Designing a minibinder against an ESX-1 secretion-associated protein

The target is an ESX-1 secretion-associated protein from Mycobacteroides.

Target sequence: MRRVDNQGGEAEDQGGYVKVVVDNCGRVQSIWLDPRLSATDPSKLGPHVAAVCAQAFNQRVEQIGKIVAANADLLDQSTVDVVEAIAQRFKQ

Starting binder: GNSFYAGDPDWALMVALHIFKAVLKEYKKSISDREAAAFAFEVIVSAYKKASPETRKKAREIIKEFAPEKYEELEELEKELQ

All structures and outcomes here are computed predictions, and none has been measured in the laboratory.

1. Problem: What does A22M, in the binder's first helix, do to the starting design? Solution: It comes out far behind in the prediction. A22 rests against target P47, whereas the methionine variant has no reliable bound structure. The spot probably has room only for a small side chain.

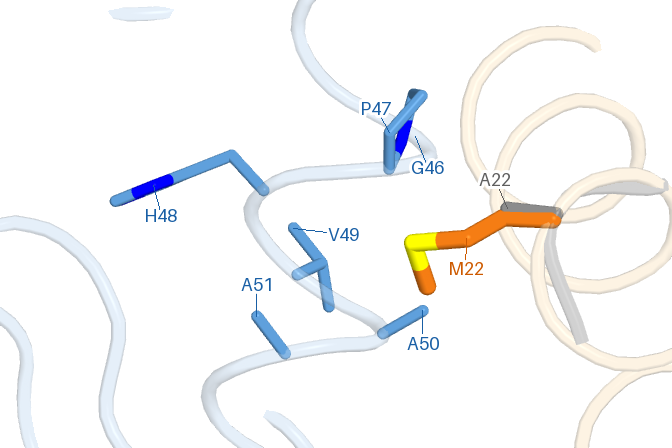
A22M laid onto the earlier design's pose near target G46, P47 and A50, with the old side chain gray, the new one orange and target residues blue. Each close-up shows one of several predicted models, with close polar atoms joined by dashes; the discussion ignores those that don't recur across predictions.

2. Problem: How does V15H, in the same helix, fare? Solution: Predicted affinity is far lower. Valine packs against target P42 and L45, and with histidine the binder finds no dependable placement. A larger, polar ring seems ill suited to this nonpolar patch.

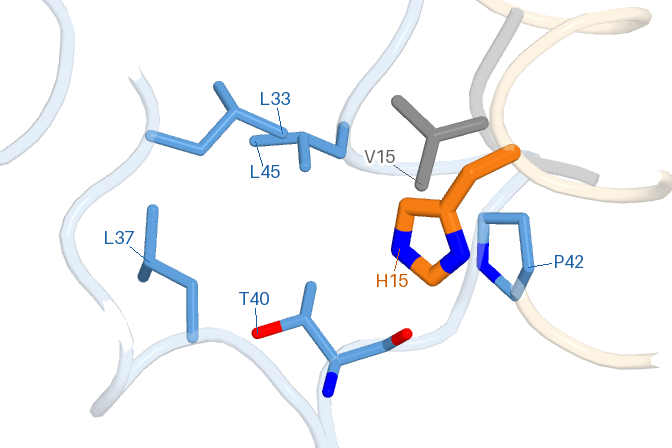
V15H beside target L33, P42 and L45.

3. Problem: What follows from F39A, in the second helix? Solution: The variant falls far behind in the prediction. F39 lies on target strand residues S30 and I31 and the adjoining V28. Alanine yields no trustworthy complex, plausibly because a methyl group leaves that surface uncovered.

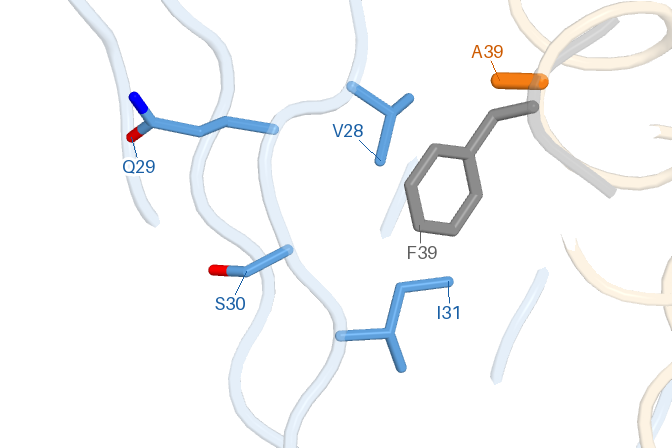
F39A laid onto the earlier design's pose, with target V28, S30 and I31.

4. Problem: What about A22F/S32T, one mutation in each helix? Solution: Predicted affinity is much lower. The original residues meet target P47 and F57, respectively, but the variant's binding position is uncertain. Crowding at binder position 22 would fit round 1, though the two effects cannot be separated.

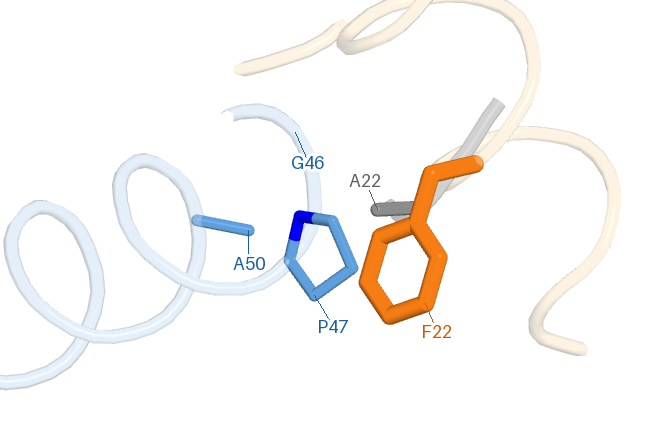
A22F near target G46, P47 and A50.

5. Problem: How does D8N/A36L, in the N-terminal loop and second helix, compare? Solution: It comes out ahead in the prediction and becomes the current lead. A36 only grazes target V28, while leucine reaches A50 and C53 on a target helix. Neither residue at binder position 8 makes a lasting contact. Added nonpolar packing is a plausible cause, but the gain belongs to the pair.

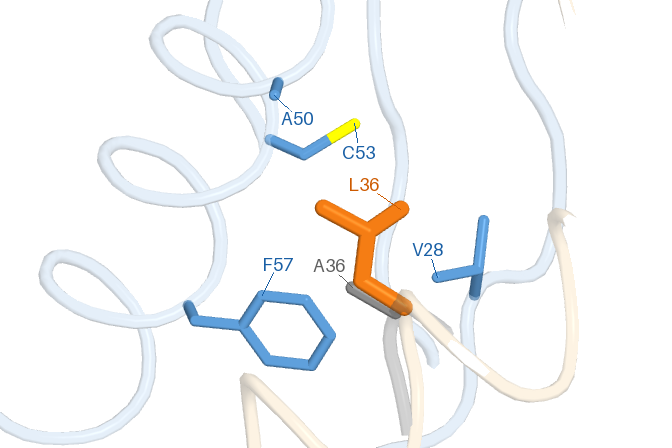
A36L among target V28, A50, C53 and F57.

6. Problem: What is the effect of F4L, in the N-terminal loop? Solution: Predicted affinity is about the same, so the current lead stays. Leucine packs on target I31 and L33 as phenylalanine does, although this position's backbone hydrogen bond to target I31 disappears. An aliphatic side chain apparently serves as well as a ring here.

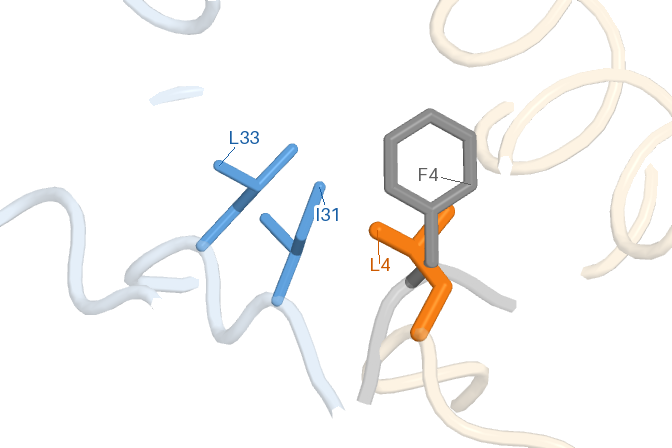
F4L against target I31 and L33.

7. Problem: What happens with G7P, further along that loop? Solution: Predicted affinity is higher, and the current lead now includes P7. Glycine has no persistent contact, while proline brushes target S38. Elsewhere, binder I31 gains packing and a backbone hydrogen bond with target R89. Proline restricts the backbone and may hold the loop in a useful shape.

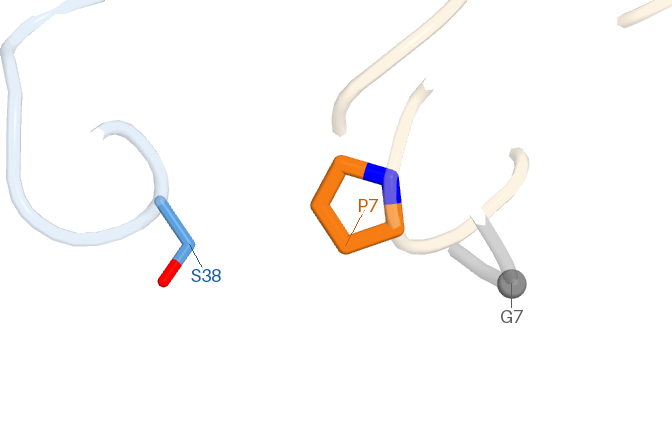
G7P near target S38, with the old binder laid onto the new pose.

8. Problem: How does F4A fare? Solution: It comes out far behind in the prediction. Phenylalanine covers target I31 and L33, but alanine only skims the first of them, and several other contacts shift. Together with round 6, this suggests that binder position 4 needs nonpolar bulk.

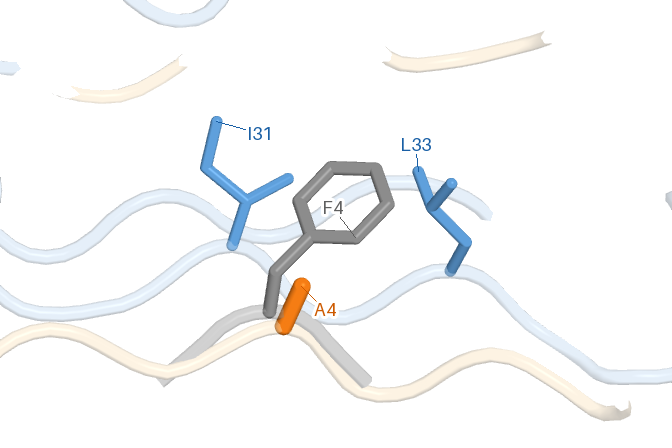
F4A beside target I31 and L33.

9. Problem: What does E26D/E35W, in the first and second helices, do? Solution: Predicted affinity is lower. Binder position 26 has no regular contact before or after. Tryptophan packs on target G26 and R27, which E35 touches only lightly, but binder I31 loses its hold on target R89. Removing a negative charge near target R27 may matter, though neither mutation is tested alone.

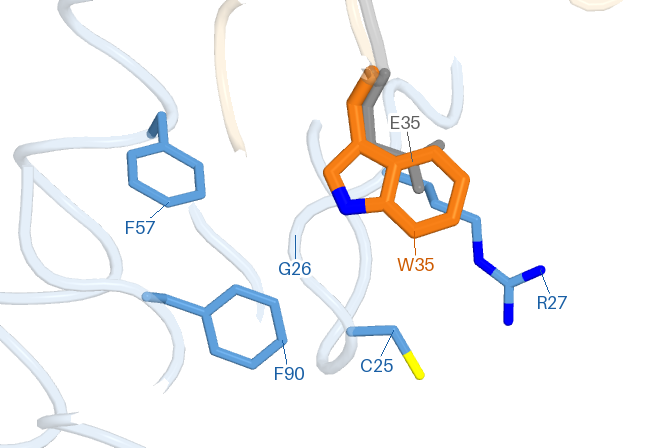
E35W near target G26, R27 and F57.

10. Problem: What comes of S3L/F39K, in the N-terminal loop and second helix? Solution: The pair lands far behind in the prediction. L3 keeps serine's backbone hydrogen bond to target I31 and packs there instead of on target S30. K39 retains target V28 but loses target I31, and binder Y5 loses its backbone bonds to the target strand. A charge on this nonpolar surface is a likely burden, but S3L may contribute.

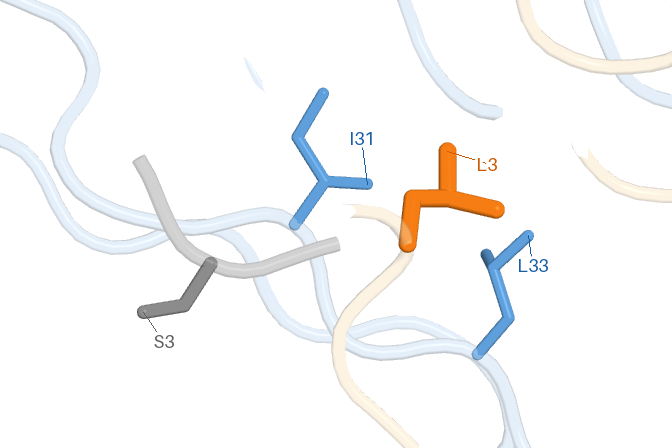
S3L near target I31 and L33, with the old binder laid onto the new pose.

11. Problem: How does F39M compare with the current lead? Solution: Predicted affinity is far lower. Methionine still meets target V28 and I31, and although binder I31 loses its backbone bond to target R89, the contacts hardly explain so large a drop. A flexible chain may fill the site less well than a flat ring.

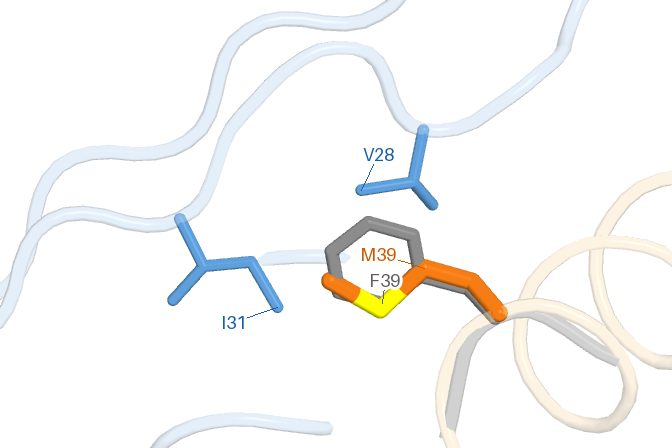
F39M against target V28 and I31.

12. Problem: What is the result of P7N/S30I, both in binder loops? Solution: It comes out behind in the prediction. Asparagine gives up proline's light touch on target S38, while binder position 30 trades glancing contacts with target R89 and K91 for one with Q92. Binder S3 and Y5 lose their backbone bonds to target I31. A looser N-terminal loop would fit round 7, but either mutation could be responsible.

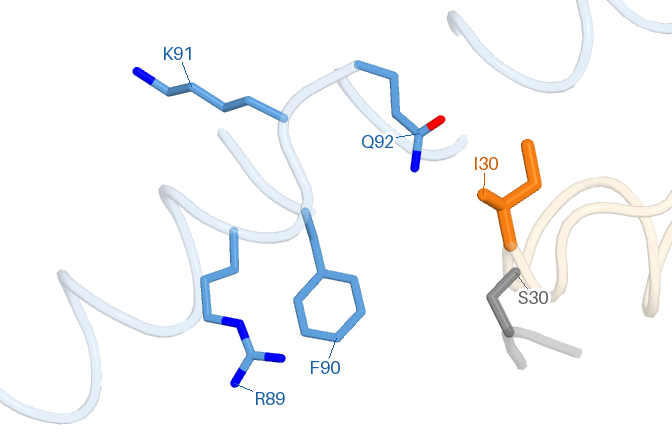
S30I near target R89, K91 and Q92.

13. Problem: What does F4M change? Solution: It comes out about level in the prediction and is not kept. Methionine preserves the packing on target I31 and L33, while binder S3 loses its packing on target S30. As with leucine, a sizeable nonpolar side chain seems sufficient.

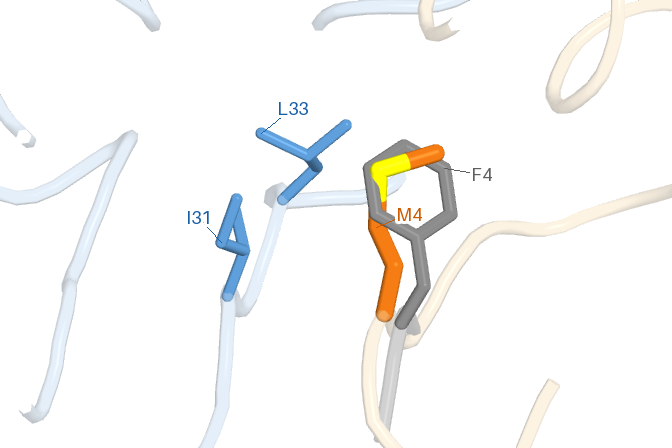
F4M against target I31 and L33.

14. Problem: How does V23W, in the first helix, fare? Solution: Predicted affinity is much lower. Both residues merely graze target A50, but with tryptophan present, binder L36 no longer packs on that alanine. The large ring may disturb its neighbours while adding little of its own.

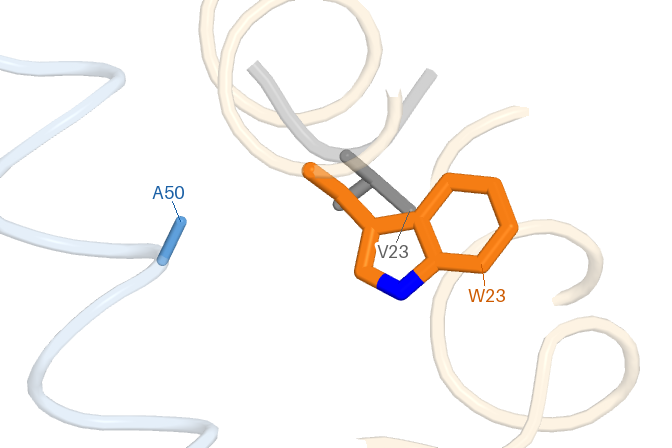
V23W near target A50.

15. Problem: What follows from W11F, early in the first helix? Solution: It comes out far ahead in the prediction and takes over as the current lead. Phenylalanine keeps target L37, S38 and L45 and exchanges L33 for P42. Binder P7 now packs on target P35 and S38, so the smaller ring may let the loop and helix settle closer. Binder I31 loses its contacts with target R89, which therefore appear dispensable.

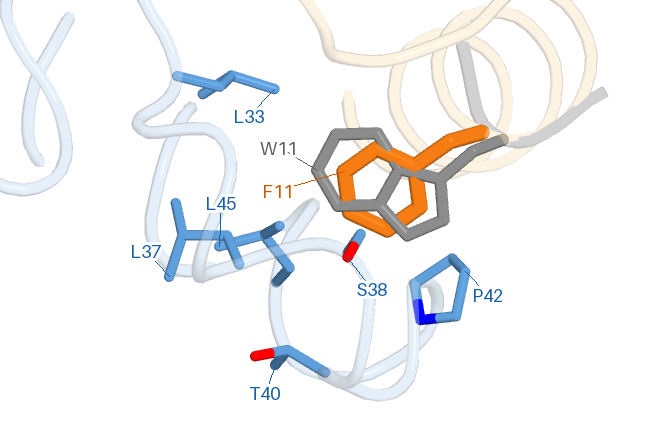
W11F among target L33, L37, S38, P42 and L45.

16. Problem: What is the effect of F39D? Solution: Predicted affinity is far lower. Aspartate forms a salt bridge with target R27 and a hydrogen bond to the backbone of target V28. However, it no longer packs on target I31, and binder L36 loses target A50. The polar bonds apparently cannot replace the ring's fit.

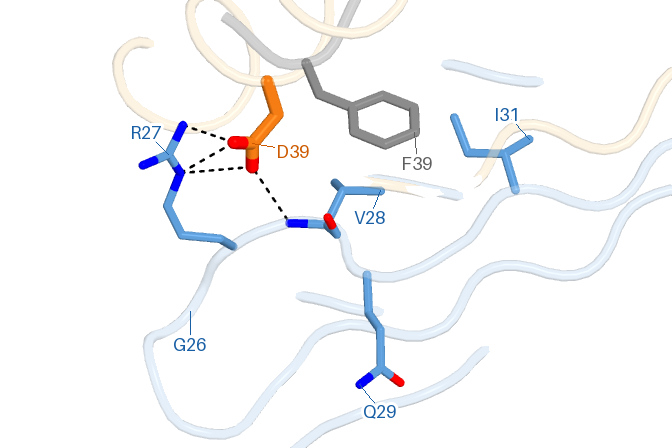
F39D beside target R27, V28 and I31.

17. Problem: What happens with Y5F, in the N-terminal loop? Solution: Predicted affinity is essentially unchanged, and the current lead keeps Y5. Both residues pack on target W32 and form backbone hydrogen bonds with target I31 and L33. The hydroxyl seems to add little.

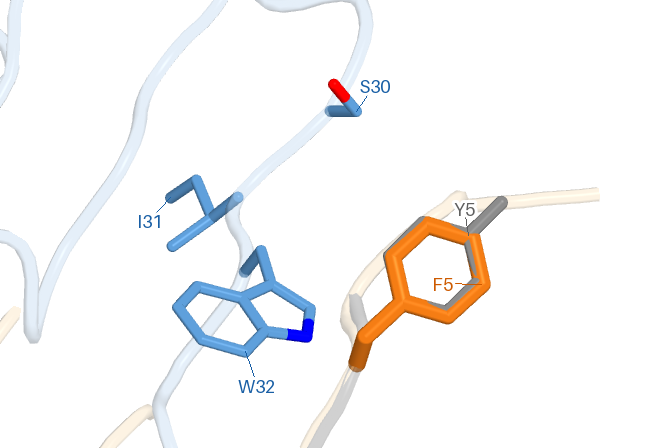
Y5F beside target I31 and W32.

18. Problem: How does A6R, in the same loop, compare? Solution: It ends up far behind in the prediction and is not kept. Alanine lightly touches target L33, whereas arginine finds no stable partner. Binder Y5 takes over target P35 from binder P7, and binder L36 loses target F57. The long, charged side chain may shift the loop, though these changes only partly explain the drop.

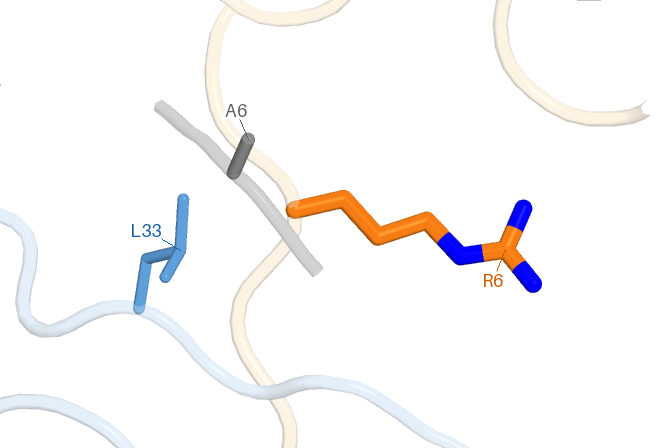
A6R near target L33.

The best design comes from round 15 and carries G7P/D8N/W11F/A36L. Its predicted affinity is far higher than the starting design's, and its interface is modelled with confidence.

Final sequence: GNSFYAPNPDFALMVALHIFKAVLKEYKKSISDRELAAFAFEVIVSAYKKASPETRKKAREIIKEFAPEKYEELEELEKELQ

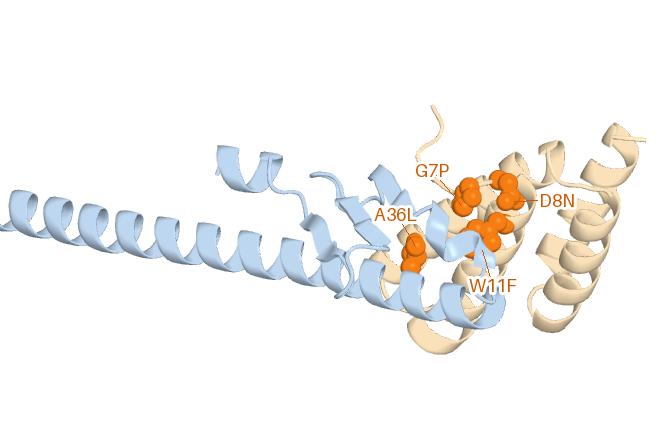
The whole final complex, with the target pale blue, the binder pale orange and side chains that differ from the start as orange spheres.

The predictions favor a largely nonpolar interface, edged by backbone hydrogen bonds from binder S3 and Y5 to the target strand at I31 and L33. In this binder loop, position 4 needs a sizeable hydrophobic residue (F, L or M), position 5 accepts Y or F against target W32, and proline suits position 7.

In the binder's first helix, they favor phenylalanine over tryptophan at position 11, against target L37, S38, P42 and L45. Compact nonpolar V15 and A22 suit target P42, L45 and P47, while binder M14, H18 and I19 add packing that no round tests. In the second helix, F39 on target V28 and I31 tolerates none of the replacements tried. Binder L36 covers target A50, C53 and F57, although it is tested only together with D8N.

By these predictions, the things to avoid are bulk at binder positions 22 and 23, histidine at 15, arginine at 6, alanine at 4, and giving up the ring at 39, even for a salt bridge.